The starting design is a 77-residue minibinder that rests three helices against a Mor transcription activator family protein from Desulfobacteraceae.

Target sequence: MSQWDEIEIDDLEGDMIDIAETIGLSAAKKLLTVFGGESIYIPKPESVIRSLRDRKIYQEFKNDNYRQLAARYNLTTRQIRAIIKEQRSRNPKSGFHEQELF

Starting design: SLSKEERQEEAIELFIEILERMKKVVSKVKSREEKEREIAKFAPILVAVLGRVFDPELKEKYTEKLIEAVEKLLKEN

Predicted structure:
């Protein structure tokens, strides 16, 4: 967009400055377009990292391999069982909300 | 303003762009601690962008790409 061509990093506000420093000014401008002026919710880093780990554990879960997963991820078998239980409960029941990422 | 479908297409393109940048930045640092710090800056932004991908199959596809990228980056010491 022509108005985006005029934006410099100094024109950005607070959180967008940090985002632009991470992903670059060009990508930060595209982010504003994708969100269309709506609020951008950025989840907490630790929550995201934990969620990604738990989904990978669930993807690798098969044949009750609790102990293998516990050793692989340096967790207890109780922690692995809790993760599997939580991941199963998060599967959406409808086609439009069939998968919850976070 | 963009339609819902146009925003989804741009969100996917943006996700890929940011993901490739994360890979480049993270591969330049050596310690696992440094890699984790850099990933922690990028991953929340990538997840936020996925919130604009409304097709469940596409959202799952790109979520898996994020998971695989993070795992690969953390195992490359």

The binder's first helix lies against target I23, A27, K30 and L31. Its second covers a largely nonpolar surface including target I19, I23, P43 and V48, and its third runs past target L52, R55 and K56. Every structure and binding outcome here comes from computation, not experiment. Each trial is compared with the baseline, the best design so far.

## Trial 1

What does E to Q at position 64, in the binder's third helix, do?

Result: Predicted affinity is higher, and Q64 joins the baseline. The glutamate only grazes target Q59, whereas glutamine hydrogen-bonds to it. An amide can both donate and accept hydrogen bonds, which may make it the better partner.

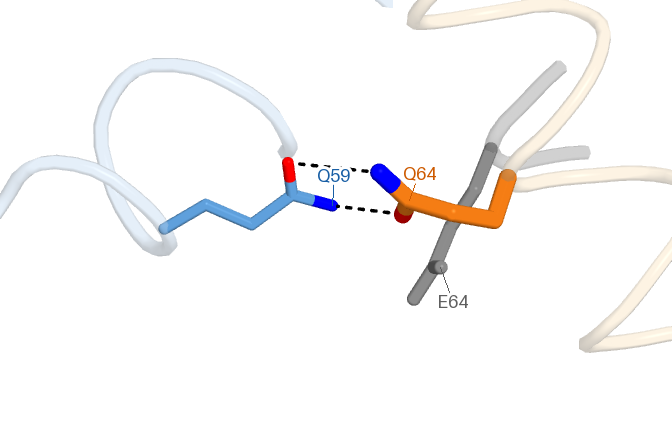
E to Q at position 64, with the old side chain gray, the new one orange and target Q59 blue. Throughout, dashed lines are the polar contacts of just the one model drawn; the description keeps to bonds found in a majority of the models.

## Trial 2

How does E to K at position 71, in the third helix, fare?

Result: Predicted affinity is lower, so E71 stays. Glutamate forms a salt bridge with target K56 but sits near the like-charged target E60. Lysine bridges to E60 instead, yet still lies against K56, where repulsion may outweigh that gain.

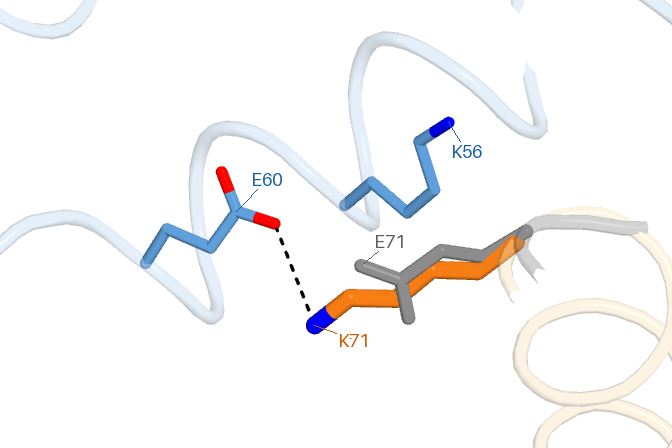
E to K at position 71, with target K56 and E60.

## Trial 3

What follows from A to Y at position 48, in the second helix?

Result: Predicted affinity is far lower, and the replacement is dropped. Alanine lightly brushes target F35, Y41 and I42. With tyrosine, the binder cannot be placed reliably, which suggests there is no room for the ring.

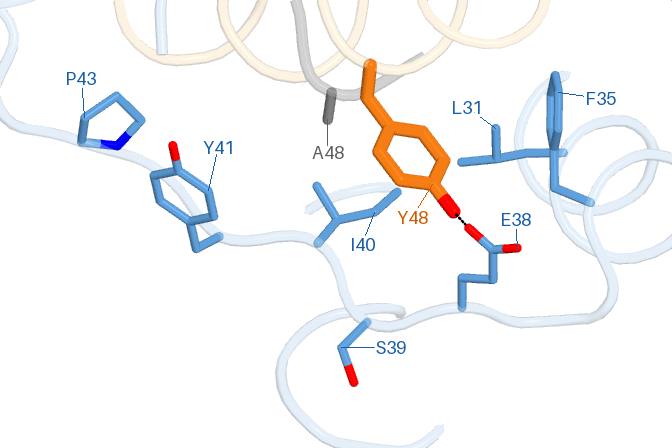
A to Y at position 48, with target residues including F35, Y41 and P43.

## Trial 4

Does I to L at position 39, in the second helix, matter?

Result: Leucine gives lower predicted affinity, so I39 remains. Isoleucine just reaches target I49, while leucine holds no lasting contact. The two are the same size, so the difference may lie in where they branch.

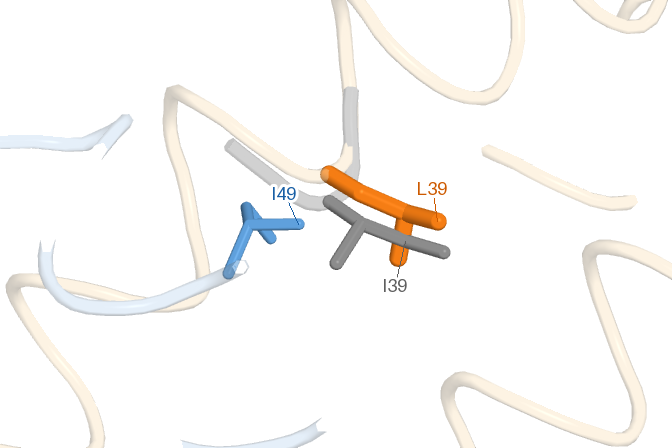
I to L at position 39, with target I49.

## Trial 5

What happens with P to D at position 44, in the second helix?

Result: The baseline stands, as predicted affinity is far lower. Proline nestles against target P43, P45 and V48, while the aspartate design has no dependable modelled placement. Burying a charge in this nonpolar patch is probably costly.

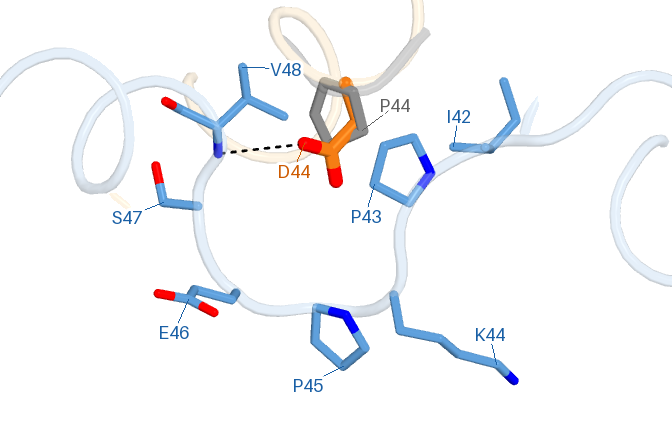
P to D at position 44, with target residues including P43, P45 and V48.

## Trial 6

How does the design respond to I to F at position 45, in the second helix?

Result: Its predicted affinity is far lower, and I45 is retained. Isoleucine fits against target I19, T22 and I23; phenylalanine exchanges T22 for target L31. Binder E17 also gains contacts with target S26 and A27, hinting that the bulky ring shifts the binder's seating.

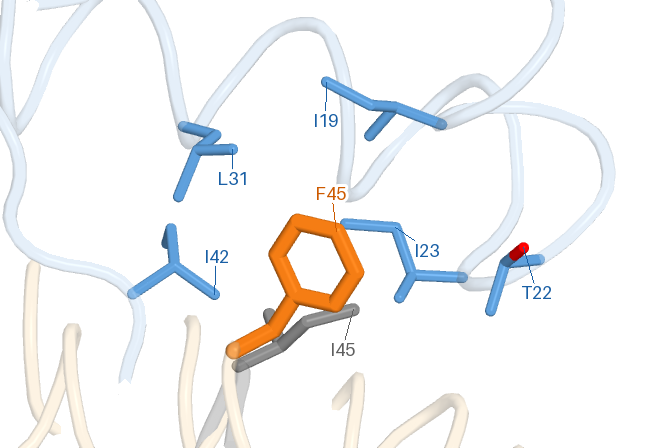
I to F at position 45, with target I19, T22, I23, L31 and I42.

## Trial 7

What is the effect of R to I at position 21, in the first helix?

Result: Predicted affinity is about the same, and the baseline keeps R21. Arginine hydrogen-bonds to the backbone of target T22 and I23, which isoleucine only skims. Those bonds apparently bring little net benefit.

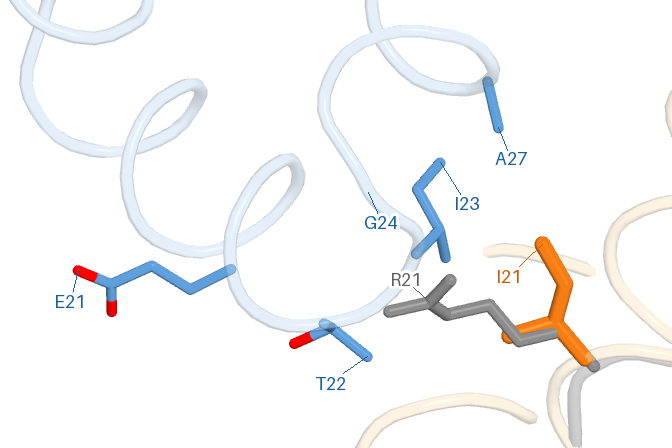
R to I at position 21, with target residues including T22, I23 and A27.

## Trial 8

What comes of E to D at position 71, in the third helix?

Result: Higher predicted affinity puts D71 in the baseline. The shorter acid still touches target K56 and stays near target E60, but loses the salt bridge to K56. Meanwhile binder V70 meets target L52, and binder K75 pairs with target E60. A shorter side chain may let the helix settle more favorably.

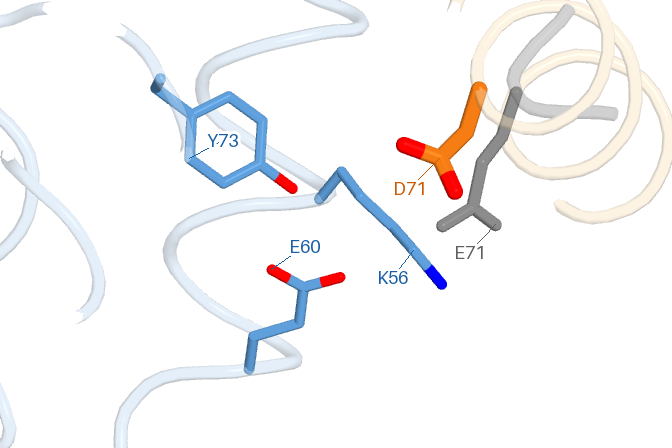
E to D at position 71, with target K56, E60 and Y73.

## Trial 9

How does L to P at position 14, in the first helix, turn out?

Result: Predicted affinity is lower, so L14 stays. Leucine lies against target A27, K30 and L31. Proline loses A27 and probably distorts the helix, since it lacks a backbone amide hydrogen. New salt bridges elsewhere do not compensate.

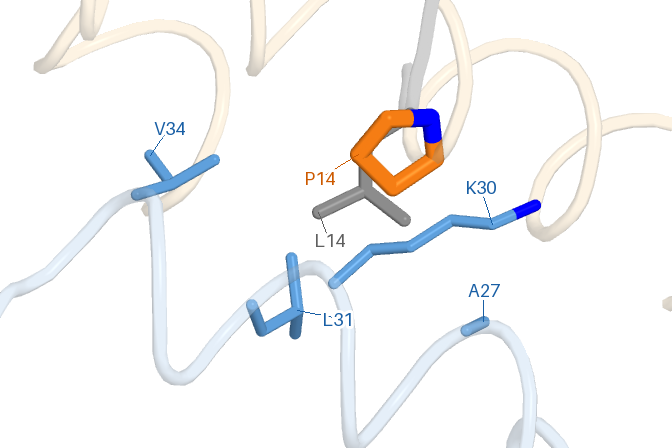
L to P at position 14, with target A27, K30, L31 and V34.

## Trial 10

What about E to Q at position 76, in the binder's terminal loop?

Result: Predicted affinity is essentially unchanged, and the baseline holds. Neither residue keeps in contact with the target, so this charge probably matters little.

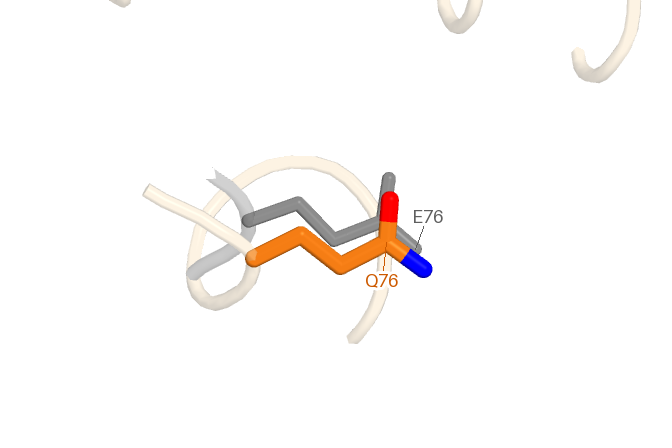
E to Q at position 76, with no target residue near enough to draw.

## Trial 11

What happens when E to M at position 17, I to L at position 18, F to V at position 42 and D to G at position 71 are combined?

Result: Predicted affinity is far lower, and none is kept. In the first helix, M17 trades a salt bridge with target K30 for packing, while L18 still meets target I23. In the second, V42 loses phenylalanine's hold on target T22 and I23, and binder I45 loses its packing too. In the third, G71 only grazes target K56. Lost nonpolar contact is a plausible cause, but no single replacement can be blamed.

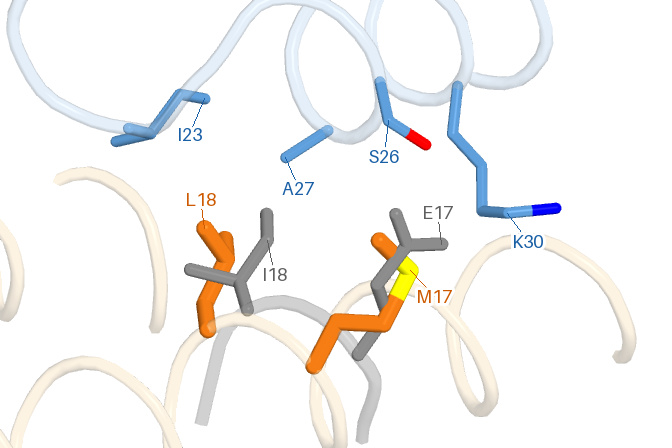
E to M at position 17 and I to L at position 18, with target I23, S26, A27 and K30.

## Trial 12

How do E to K at position 17, R to E at position 21, F to M at position 42 and D to N at position 71 fare together?

Result: This set, spanning all three helices, has far lower predicted affinity and is discarded. K17 swaps the salt bridge to target K30 for a hydrogen bond to target S26, and E21 loses arginine's bonds to the target backbone. M42 and N71 keep their packing partners, but binder I45 leaves target I19 and T22. That loosening may matter, though the individual effects cannot be separated.

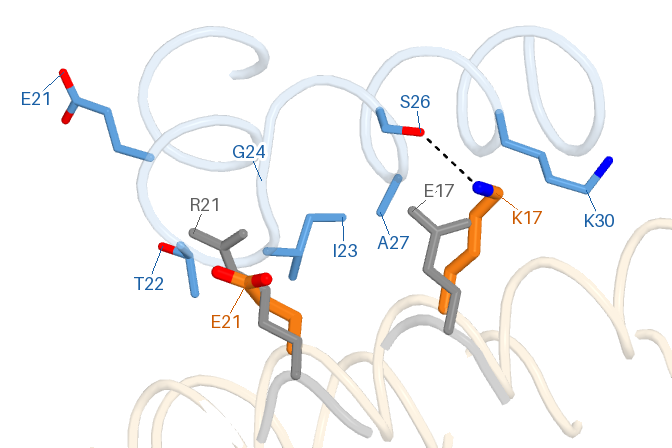
R to E at position 21 and E to K at position 17, with target residues including T22, I23, S26 and K30.

## Trial 13

What is the joint effect of A to G at position 40, P to S at position 44, L to A at position 58 and E to D at position 68?

Result: Predicted affinity is higher, and all four enter the baseline. In the second helix, G40 brushes target P45 and I49 as alanine does. S44 gives up proline's packing against target P45 and V48 but hydrogen-bonds to the backbone of target P43. Small, uncharged serine may suit a site where aspartate does not.

In the third helix, position 58 stays off the interface, D68 preserves a salt bridge with target K56, and binder D71 and K75 gain contacts with target Y73. The credit belongs to the group as a whole.

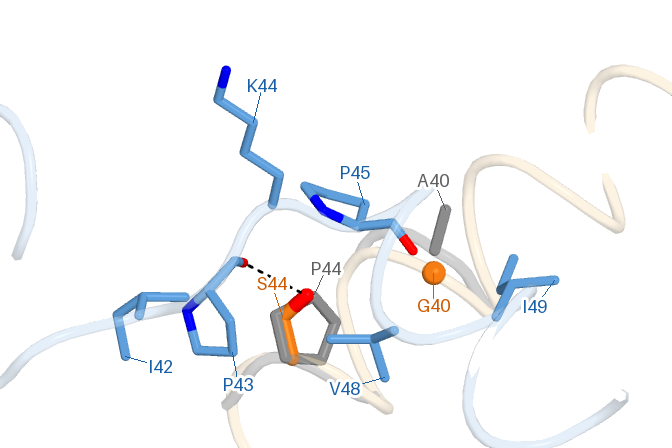
P to S at position 44 and A to G at position 40, with target residues including P43, P45, V48 and I49.

## Trial 14

Does E to A at position 9, in the first helix, make a difference?

Result: Predicted affinity stays level, so E9 remains. Neither side chain steadily engages the target, which likely explains the tolerance.

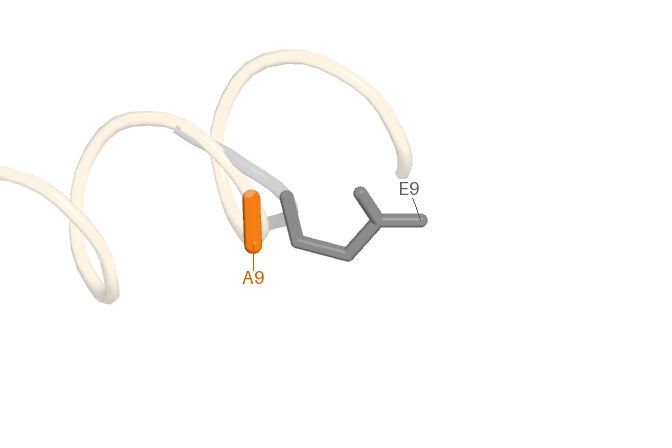
E to A at position 9, with no target residue close enough to show.

## Trial 15

What does L to Y at position 66, in the third helix, bring?

Result: With tyrosine, predicted affinity is far lower, and L66 stays. Both residues touch target L52, but binder D71 and K75 now lose their contacts with target Y73. The larger ring may push the end of the helix away.

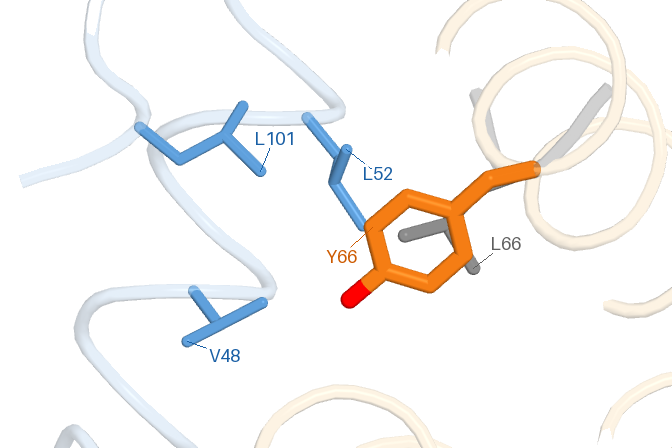
L to Y at position 66, with target V48, L52 and L101.

## Trial 16

How does R to N at position 52, in the second helix, compare with the baseline?

Result: Predicted affinity is similar, and R52 is retained. Asparagine still touches target V34 but loses target F35 and the salt bridge to target E38. That bridge may add little because water competes for both charges.

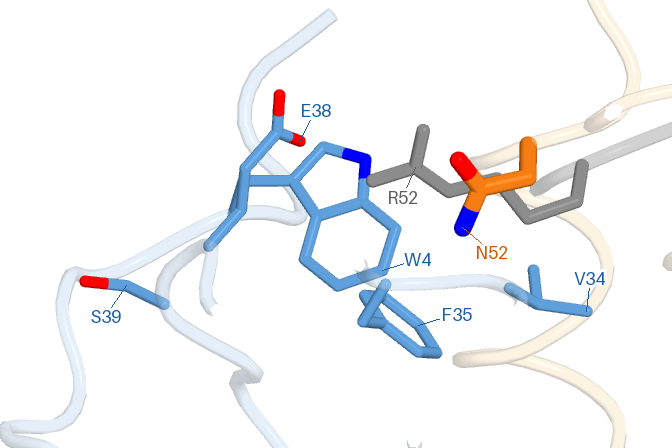
R to N at position 52, with target residues including V34, F35 and E38.

## Trial 17

What follows from K to T at position 75, at the end of the third helix?

Result: Predicted affinity hardly moves, leaving the baseline as it is. Threonine still rests against target R72 and Y73. It loses lysine's hydrogen bond to Y73 but removes a like charge beside R72, which now pairs with binder D71. These effects may cancel.

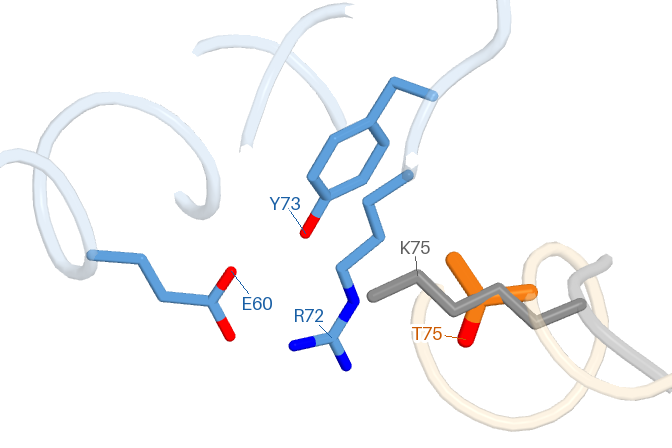
K to T at position 75, with target E60, R72 and Y73.

## Trial 18

What does R to Q at position 7, in the first helix, do?

Result: There is no clear change in predicted affinity, so R7 stays. Arginine has no stable target partner, and glutamine only just reaches target V34, suggesting a peripheral position.

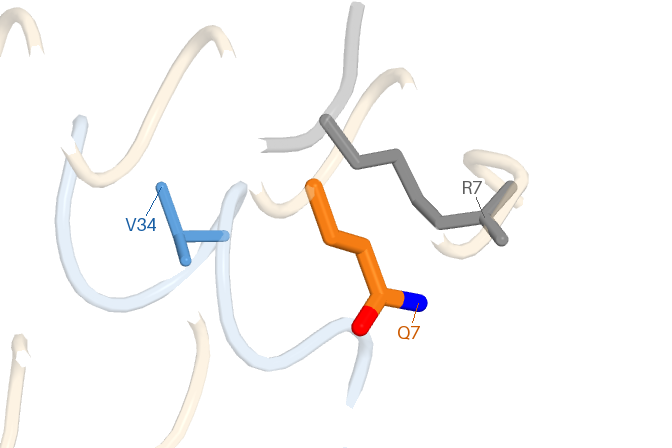
R to Q at position 7, with target V34.

## Trial 19

How does K to L at position 75, in the third helix, fare?

Result: Predicted affinity is about equal, and K75 remains. Leucine keeps lysine's packing against target R72 and Y73 without its charge or hydrogen bond, so neither seems essential.

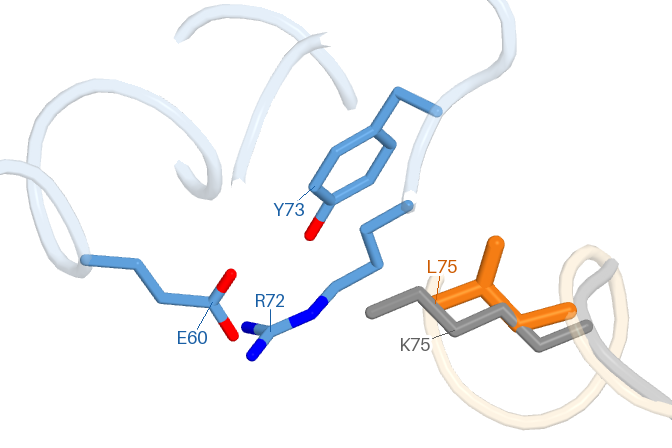
K to L at position 75, with target E60, R72 and Y73.

## The final design

The best design is the baseline from trial 13, with far higher predicted affinity than the start and a confidently modelled interface. Its new residues are G40, S44, A58, Q64, D68 and D71.

Final sequence: SLSKEERQEEAIELFIEILERMKKVVSKVKSREEKEREIGKFASILVAVLGRVFDPEAKEKYTQKLIDAVDKLLKEN

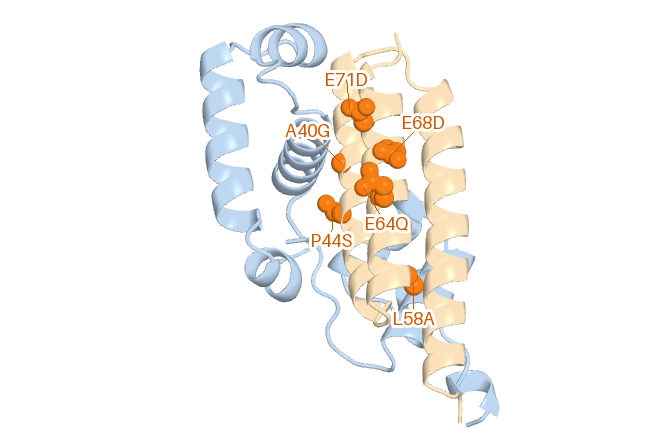
The final complex, with the target pale blue, the binder pale orange and side chains that differ from the start as orange spheres.

## What this target wants

The predictions favor a closely fitted nonpolar core. Binder L14 covers target A27, K30 and L31; binder I18, F42 and I45 gather around target I23; and binder L66 and V70 meet target L52. Binder V47 and I67 add packing, though neither is tested. Shape appears to count, with isoleucine preferred at 39 and 45, leucine at 66 and small alanine at 48.

Around that core, the predictions favor glutamine at binder position 64, facing target Q59, and a short acid at 71. Serine at 44, bonded to the target backbone, is supported only as part of a group. Binder positions 7, 9, 21, 52, 75 and 76 tolerate the single replacements tried, even where a hydrogen bond or salt bridge disappears.

The predictions argue against aromatic rings at binder positions 45, 48 and 66, aspartate at 44, proline at 14, lysine at 71, and combinations that pull binder I45 away from target I19 and T22.